# Exploring a minibinder's fit on the GGDEF domain of DosC

On the GGDEF domain of *Escherichia coli* diguanylate cyclase DosC, a strand rich in aromatic side chains lies beside a largely hydrophobic patch formed by a loop and a helix. This is the surface that our 72-residue minibinder covers. Every structure and binding effect described here is computed, and none has been measured.

The target sequence is: TPLSVLIIDVDKFKEINDTWGHNTGDEILRKVSQAFYDNVRSSDYVFRYGGDEFIIVLTEASENETLRTAERIRSRVEKTKLKAANGEDIALSLSIGAAMFNGHPDYERLIQIADEALYIAKRRGRNRVELWKA

The starting binder is: QKKNIIYLLSDADVRFAIIVLIYKALKGKGLEEIKKQLKKEKKKPAKWKELLEIFDLDEEDRKFIEDVLEED

Computed backbone of the complex, before any changes:
Amino acid sequence: TPLSVLIIDVDKFKEINDTWGHNTGDEILRKVSQAFYDNVRSSDYVFRYGGDEFIIVLTEASENETLRTAERIRSRVEKTKLKAANGEDIALSLSIGAAMFNGHPDYERLIQIADEALYIAKRRGRNRVELWKA
Amino acid sequence: QKKNIIYLLSDADVRFAIIVLIYKALKGKGLEEIKKQLKKEKKKPAKWKELLEIFDLDEEDRKFIEDVLEED
């Protein structure tokens, strides 16, 4: 059964928090969370661990479905507008690393591949999806 | 089934969740490796029984996991 893992970081979240304050950071996380809910199925799982990191497990998703879901999430957040307390627009984006489960039950390898894909997404300019097969 | 729930989990909890979801995806295959992965974690999540309720497990699947985790 196809399964995939997305590891998601909010781009430059610490910088935004430092510049605009904790309340702005909380608003960002709320808007990002809504993008996840709007784009996953009831059979999928969204986990938050740490301040700005999320993991989504897509059950019953092919590689193409995984890419489409990840891209919908990324695009939704890219288009989300948030205003700072002083009225300035704050740009939001996500970097997403994804890995397809290969049928071997070694969960650590699956997570490692997704994490490496996330690292590459950041190195390639952030605001992008990278999907690798385990 | 609860829409709009993000589960705030420790790193250990997320690892456990992923093992359980892989178990469900394998549909009875690879049970010996699943057992090894579950037992490999020296630090079980503090409330792993409560965490299992997230995954909509049937009773047979829940019992398999509980038996493995409660085995010495």
């Amino acid at each position: 059964t196809p399964l995939s893992v997305l590891i998601i970081d909010v781009d430059k979240f610490k910088e935004i928090n430092d510049t605009w304050g904790h309340n702005t950071g909380d608003e960002i996380l709320r808007k990002v969370s809504q993008a996840f809910y709007d784009n996953v199925r009831s059979s999928d799982y969204v986990f938050r661990y740490g301040g700005d990191e999320f993991i989504i497990v897509l059950t019953e998703a092919s590689e193409n479905e995984t890419l489409r879901t990840a891209e919908r999430i990324r695009s939704r957040v890219e288009k989300t507008k948030l205003k700072a307390a002083n009225g300035e627009d704050i740009a939001l984006s996500l970097s997403i690393g994804a890995a397809m489960f290969n049928g071997h039950p070694d969960y650590e390898r699956l997570i490692q591949i997704a994490d490496e894909a996330l690292y590459i997404a950041k190195r390639r300019g952030r605001n992008r999806v990278e999907l690798w097969k385990a | 089934q609860k829409k709009n729930i993000i589960y705030l989990l420790s790193d250990a909890d997320v690892r456990f969740a992923i093992i359980v979801l892989i178990y469900k995806a394998l549909k009875g295959k690879g049970l010996e490796e699943i057992k090894k992965q579950l037992k490999k974690e020296k630090k079980k999540p503090a409330k792993w029984k409560e965490l299992l309720e997230i995954f909509d497990l049937d009773e047979e699947d829940r019992k398999f996991i509980e038996d493995v985790l409660e085995e010495d």

The binder's N-terminal loop runs along the strand, with Tyr7 and Leu9 making backbone hydrogen bonds to the stretch from target Val46 to Arg48. Binder helix 1 lies across target Phe47, Phe101, Tyr107 and Ile111, while helix 2 meets target Pro105, Tyr107 and Glu108. Each step mutates the incumbent, meaning the best binder so far, and is judged against it.

## 1. What do Leu8 to Asp and Asp11 to Ile do?

Computed binding goes up slightly, and both mutations are kept. At the start of helix 1, Ile11 rests against target Tyr49, which the aspartate only grazed. In the preceding loop, Asp8 gives up most of leucine's contact with target Arg48. A hydrophobic side chain plausibly suits the tyrosine ring, but this step cannot separate the two effects.

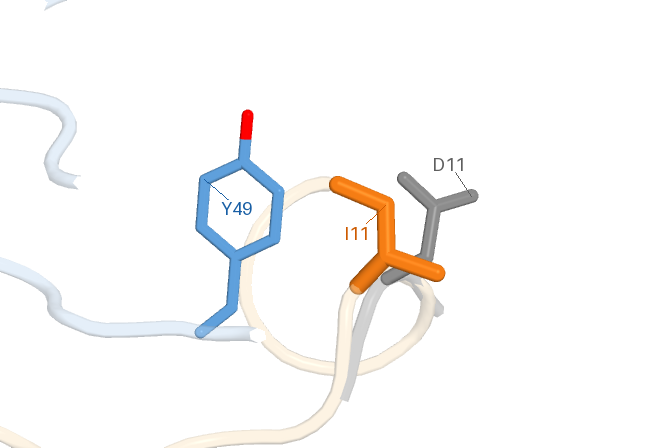
Asp11 to Ile beside target Tyr49, with the old side chain in gray, the new one in orange and the target in blue. These views use one predicted model apiece and draw its polar contacts as dashes; the discussion ignores those that don't recur across predictions.

## 2. How does Asn4 to Gly fare?

Predicted affinity is about the same, so the incumbent stays. Asn4, in the N-terminal loop, leans on target Tyr37. Glycine has no side chain to offer and hydrogen-bonds to that residue through its backbone instead, perhaps an even trade.

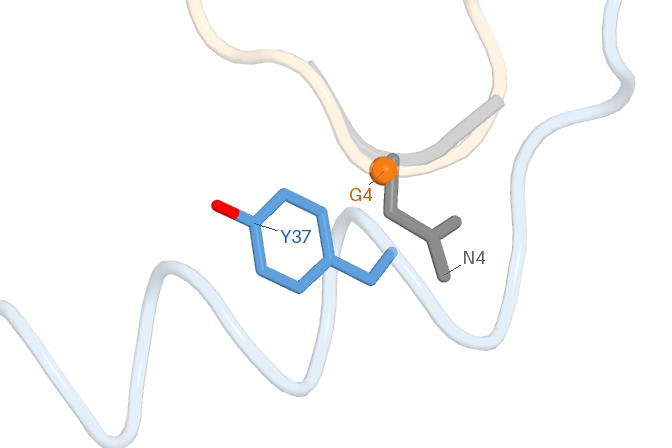
Asn4 to Gly beside target Tyr37.

## 3. What follows from Ile5 to Tyr and Ile6 to Tyr?

The pair is predicted to impair binding and is dropped. Ile5 made little contact, while Ile6 nestled among target Ser33, Tyr37, Val46 and Arg48. Now Tyr5 hydrogen-bonds to target Ser33, and Tyr6 lies against target Tyr45 and Phe47 while pairing with the strand's backbone.

Binder Tyr7, in turn, loses its backbone bond to target Val46 and its contact with target Phe47. The two new rings appear to shift the loop's alignment along the strand, which may cost more than the added contacts return.

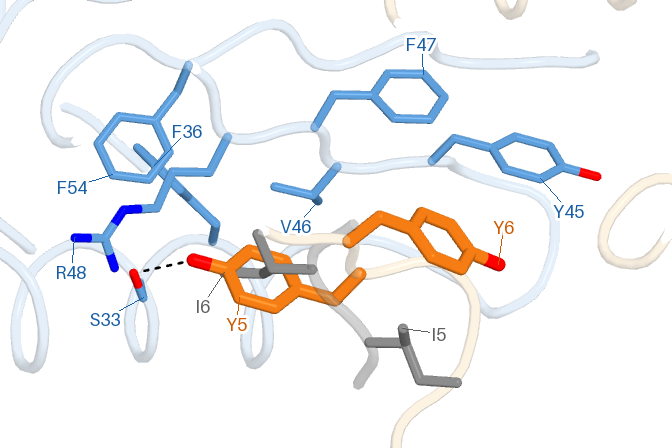
Ile5 to Tyr and Ile6 to Tyr, with target residues including Ser33, Tyr45, Val46, Phe47 and Arg48.

## 4. What about Lys3 to Gln with Gly30 to Met?

Predicted affinity is higher, making this the incumbent. In the loop between helices 1 and 2, Met30 settles against target Pro105, which glycine hardly reached. Near the N terminus, Gln3 exchanges lysine's contact with target Ser42 for a glancing one with target Tyr37. Covering the nonpolar proline ring may help, especially as binder Gln37 now touches it too, though neither mutation is tested alone.

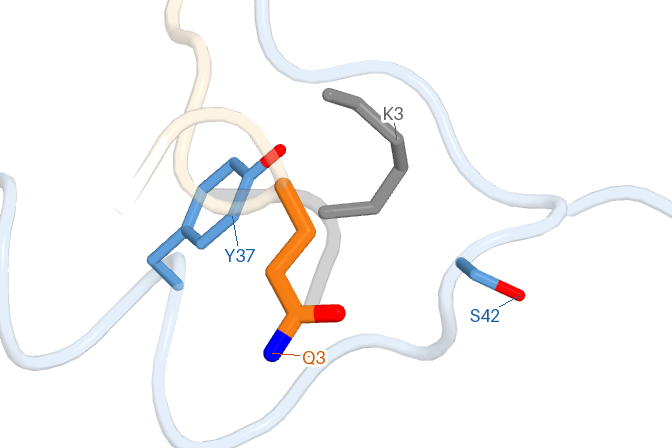
Lys3 to Gln with target Tyr37 and Ser42.

## 5. Do Glu41 to Lys and Ile54 to Tyr make a difference?

Computed binding holds roughly level, and neither is kept. In helix 2, Lys41 loses glutamate's hydrogen bond to target Tyr107. In helix 3, Tyr54 only brushes target Tyr45, where isoleucine made a backbone hydrogen bond. New hydrogen bonds from the binder's N-terminal loop may offset these losses.

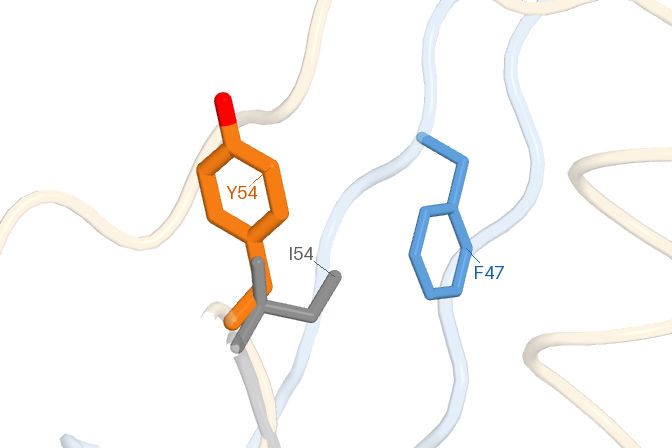
Ile54 to Tyr near target Phe47.

## 6. How do Ile11 to Glu, Phe55 to Leu and Asp61 to Glu combine?

They leave predicted affinity essentially unchanged, and the incumbent stands. Glu11 still lies against target Tyr49. Leu55, in the loop after helix 3, preserves the contact with target Tyr45 and adds a backbone hydrogen bond, suggesting that an aromatic ring is optional here. Position 61, in helix 4, has no lasting target contact with either side chain.

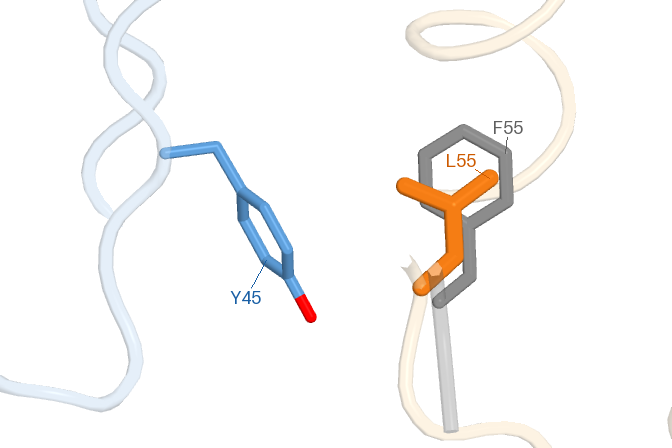
Phe55 to Leu beside target Tyr45.

## 7. What happens with Glu33 to Leu and Lys40 to Tyr?

Computed binding goes down, so both helix 2 mutations are discarded. Leu33 keeps glutamate's contact with target Pro105 but not with target His104. Tyr40 cannot replace lysine's salt bridge to target Glu108 and only skims the surface. Binder Ile34 and Gln37 also come away from the proline, so the cause may be a looser fit of the whole helix.

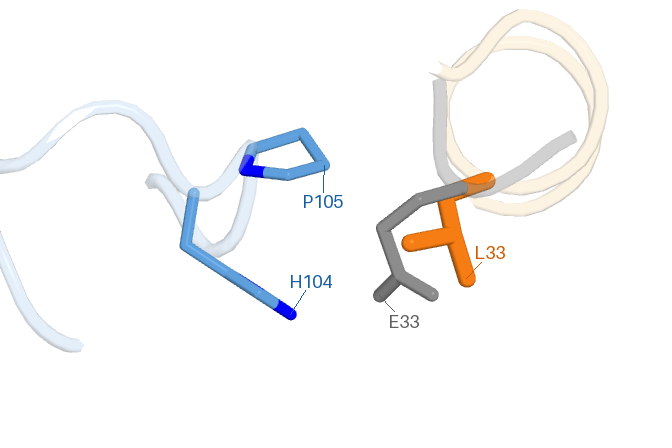
Glu33 to Leu with target His104 and Pro105.

## 8. Where do Gln3 to Lys and Phe55 to Leu lead?

Predicted affinity hardly moves, and the incumbent remains. Lys3 loses glutamine's faint contact with target Tyr37, while Leu55 again touches and hydrogen-bonds to target Tyr45. Elsewhere, binder Lys2 gains hydrogen bonds as Asn4 and Ile6 lose packing, hinting that the loop has several comparable arrangements.

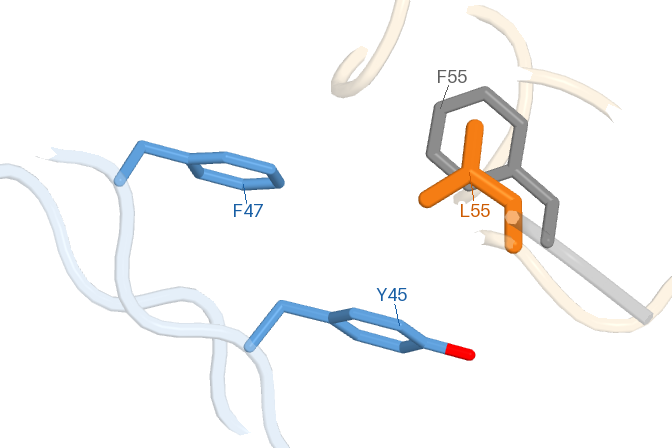
Phe55 to Leu with target Tyr45 and Phe47.

## 9. What is the effect of Gln3 to Ile, Arg15 to Lys and Lys24 to Met?

There is no clear change in computed binding, and none is carried forward. Ile3 makes fuller contact than glutamine did, against target Tyr37 and Val40. In helix 1, Lys15 stays on target Tyr107 and adds a salt bridge to target Glu108, while Met24 loses a marginal contact with target Tyr45. Packing lost at binder Asn4 and Ile6 may cancel the gains.

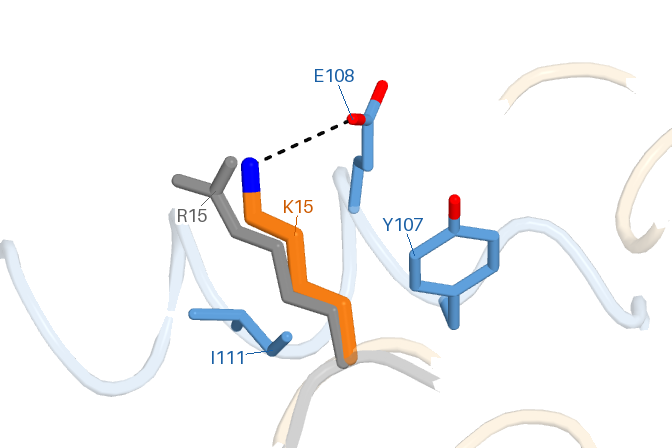
Arg15 to Lys with target Tyr107, Glu108 and Ile111.

## 10. How do Gln3 to Trp and Lys24 to Ile fare?

Predicted affinity is similar, so the incumbent is retained. Despite its size, Trp3 merely trades a light touch on target Tyr37 for light touches on target Asp44 and Tyr45. Ile24 loses lysine's slight contact with that last residue. Added hydrophobic surface presumably offers little unless it is buried against the target.

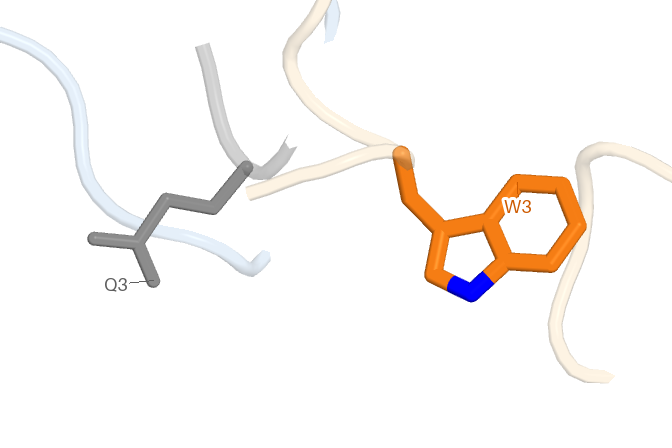
Gln3 to Trp, with the old binder laid onto the new pose.

## 11. What does Arg15 to Tyr do?

Computed binding stays about where it was, and the mutation is set aside. From helix 1, the ring keeps arginine's contact with target Tyr107 and also reaches target Ile111. That looks like a reasonable hydrophobic match, but the binder's N-terminal loop rearranges too, and no net benefit emerges.

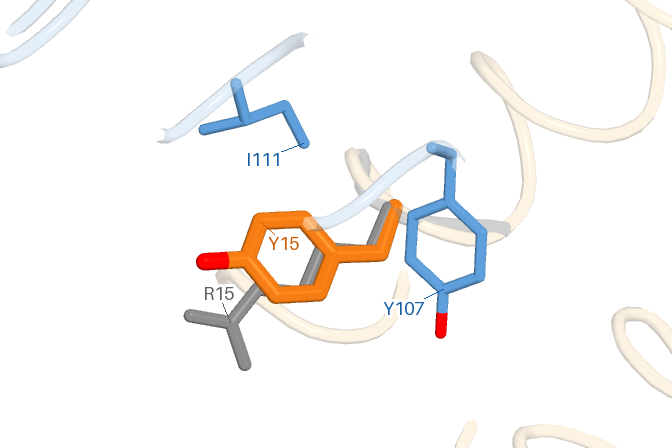
Arg15 to Tyr with target Tyr107 and Ile111.

## 12. Does Ile6 to Val matter?

It is predicted to have little effect on binding, and Ile6 stays. Isoleucine spans target Ser33, Tyr37 and Val46, whereas valine, one carbon smaller, reaches only the last. The outer contacts may be dispensable, or new ones from binder Gln3 and Asn4 may compensate.

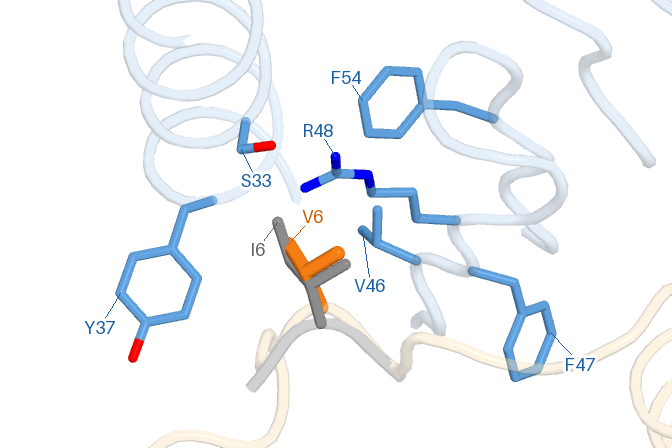
Ile6 to Val among target residues including Ser33, Tyr37 and Val46.

## 13. What comes of Lys40 to Ala?

Predicted affinity is roughly unchanged, leaving the incumbent in place. Alanine removes the salt bridge from this helix 2 position to target Glu108 and makes no stable contact itself. Surface salt bridges often contribute little because water competes for both charges. Losing this one therefore seems unlikely to explain step 7 on its own.

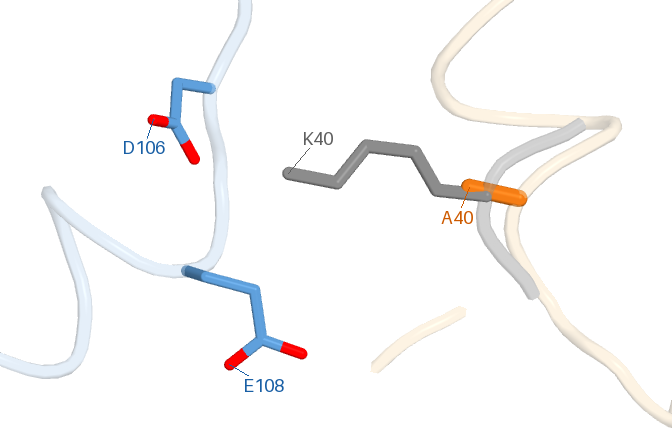
Lys40 to Ala with target Asp106 and Glu108.

## 14. What do Ile11 to Glu and Gln37 to Asn do together?

Computed binding is much the same, and the pair is not adopted. Glu11 only grazes target Tyr49, where isoleucine sat snugly. In helix 2, Gln37 lay across target Pro105, Asp106 and Tyr107. The shorter Asn37 keeps the tyrosine contact and hydrogen-bonds to the proline's backbone. A gain at one site could be masking a loss at the other.

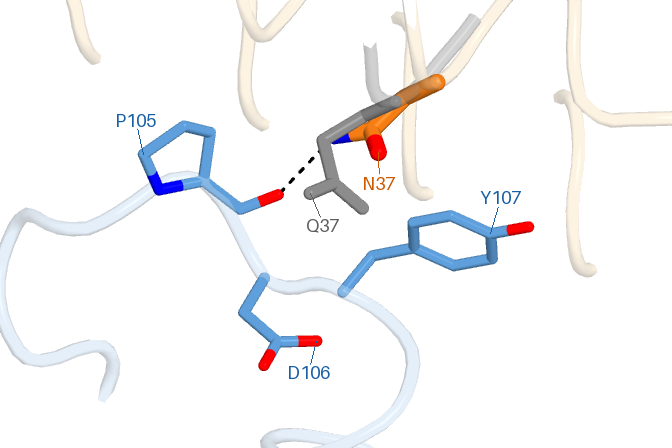
Gln37 to Asn with target Pro105, Asp106 and Tyr107.

## 15. And Gln37 to Asn alone?

This mutation is predicted to improve binding slightly and joins the incumbent. Asn37 again bonds to the backbone of target Pro105 while touching target Tyr107. Its shorter side chain probably places the amide well for the proline's carbonyl oxygen. Since step 14 differs only at binder position 11, the comparison also suggests a small preference there for isoleucine over glutamate.

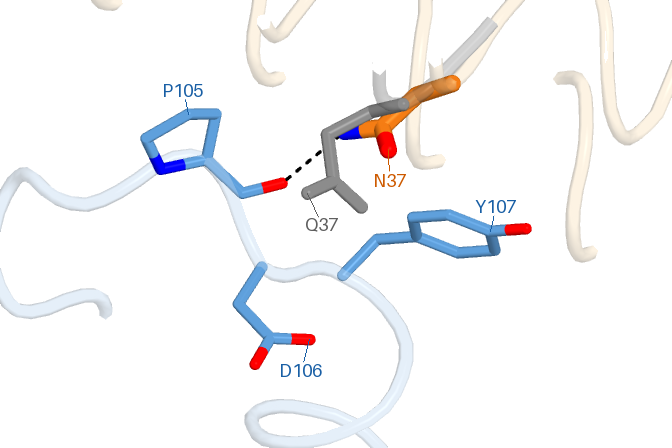
Gln37 to Asn beside target Pro105, Asp106 and Tyr107.

## 16. What happens with Lys2 to Asn, Asn4 to Gly and Met30 to Asp?

Computed binding goes up, and all three are kept. Lys2 had no settled contact, but Asn2 hydrogen-bonds to the backbone of target Ser42 and Asp44 and rests on target Tyr45. Gly4 largely releases target Tyr37, and Asp30 stays against target Pro105 as methionine did. Binder Asp8 also gains a salt bridge to target Arg48.

Glycine's flexibility may let Asn2 anchor the loop. That mutation was neutral alone in step 2, however, and the credit here belongs to the combination.

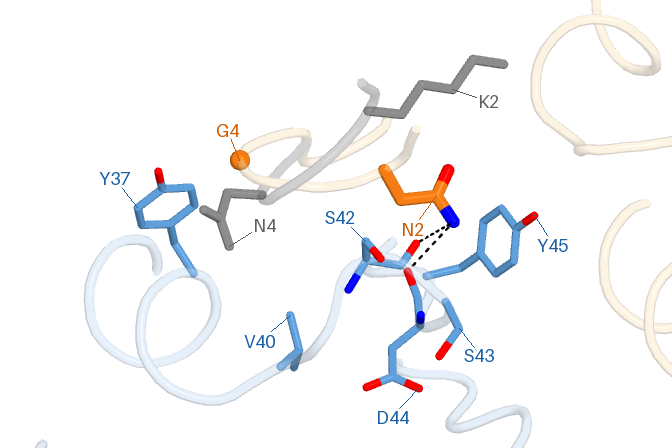
Lys2 to Asn and Asn4 to Gly, with target residues including Tyr37, Ser42, Asp44 and Tyr45.

## 17. How do Val14 to Ile, Ile34 to Val and Pro45 to Ala fare?

Predicted affinity shows no real shift, so the incumbent holds. In helix 1, Ile14 adds target Tyr49 to valine's contacts with target Phe47 and Ile55. Val34, in helix 2, loses a faint contact with target Pro105, and binder position 45, in helix 3, stays off the interface. Binder Ile22 also leaves the target proline, possibly offsetting the extra packing.

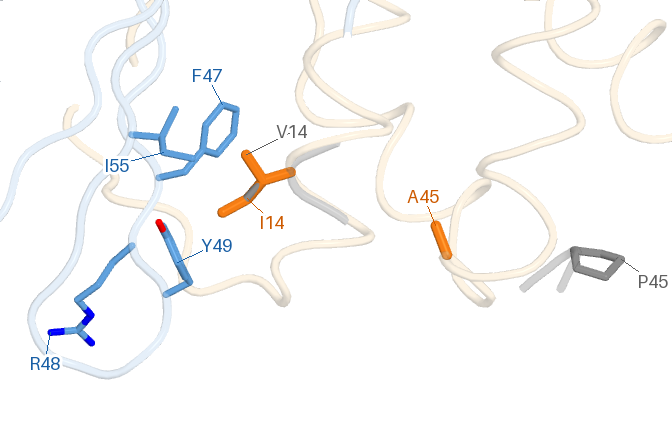
Val14 to Ile and Pro45 to Ala, with target Phe47, Arg48, Tyr49 and Ile55.

## What does this target want from a binder?

The best design overall comes from step 16, with far higher predicted affinity than the start and a confidently modelled interface. Its net mutations are Lys2 to Asn, Lys3 to Gln, Asn4 to Gly, Leu8 to Asp, Asp11 to Ile, Gly30 to Asp and Gln37 to Asn.

Its sequence is: QNQGIIYDLSIADVRFAIIVLIYKALKGKDLEEIKKNLKKEKKKPAKWKELLEIFDLDEEDRKFIEDVLEED

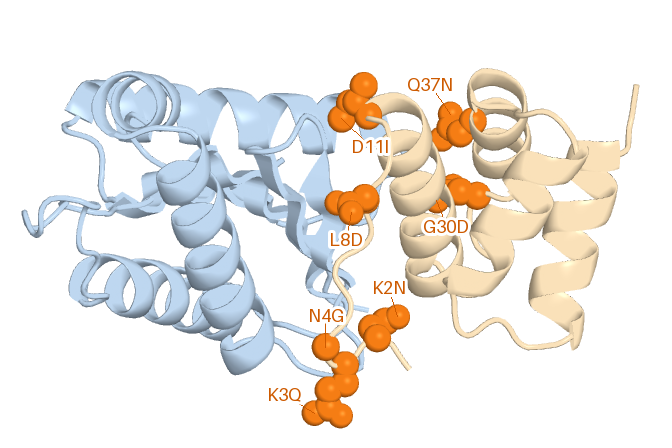
The final complex, with the target in pale blue, the binder in pale orange and the side chains that differ from the start as orange spheres.

The predictions favor a binder that pairs its backbone with the target strand through Tyr7 and Leu9, and covers the neighboring hydrophobic surface with nonpolar side chains at positions 14, 17, 18, 19, 21, 22 and 26. Most of this core is never mutated, so its importance is inferred from contacts.

Around the core, the predictions favor short amides that reach the target's backbone: Asn37, supported by a single mutation, and Asn2, supported only alongside Gly4 and Asp30. They lean toward Ile11 against target Tyr49 and accommodate Asp8 beside target Arg48. Either methionine or aspartate at binder position 30 can cover target Pro105, and either phenylalanine or leucine at binder position 55 can cover target Tyr45.

Extra hydrophobic bulk at binder positions 3 and 24 brings no predicted gain in the combinations tried. The changes to avoid are paired tyrosines at positions 5 and 6, and Leu33 with Tyr40. Both lower computed binding, apparently by disturbing how neighboring binder residues sit on the target's strand and around its Pro105.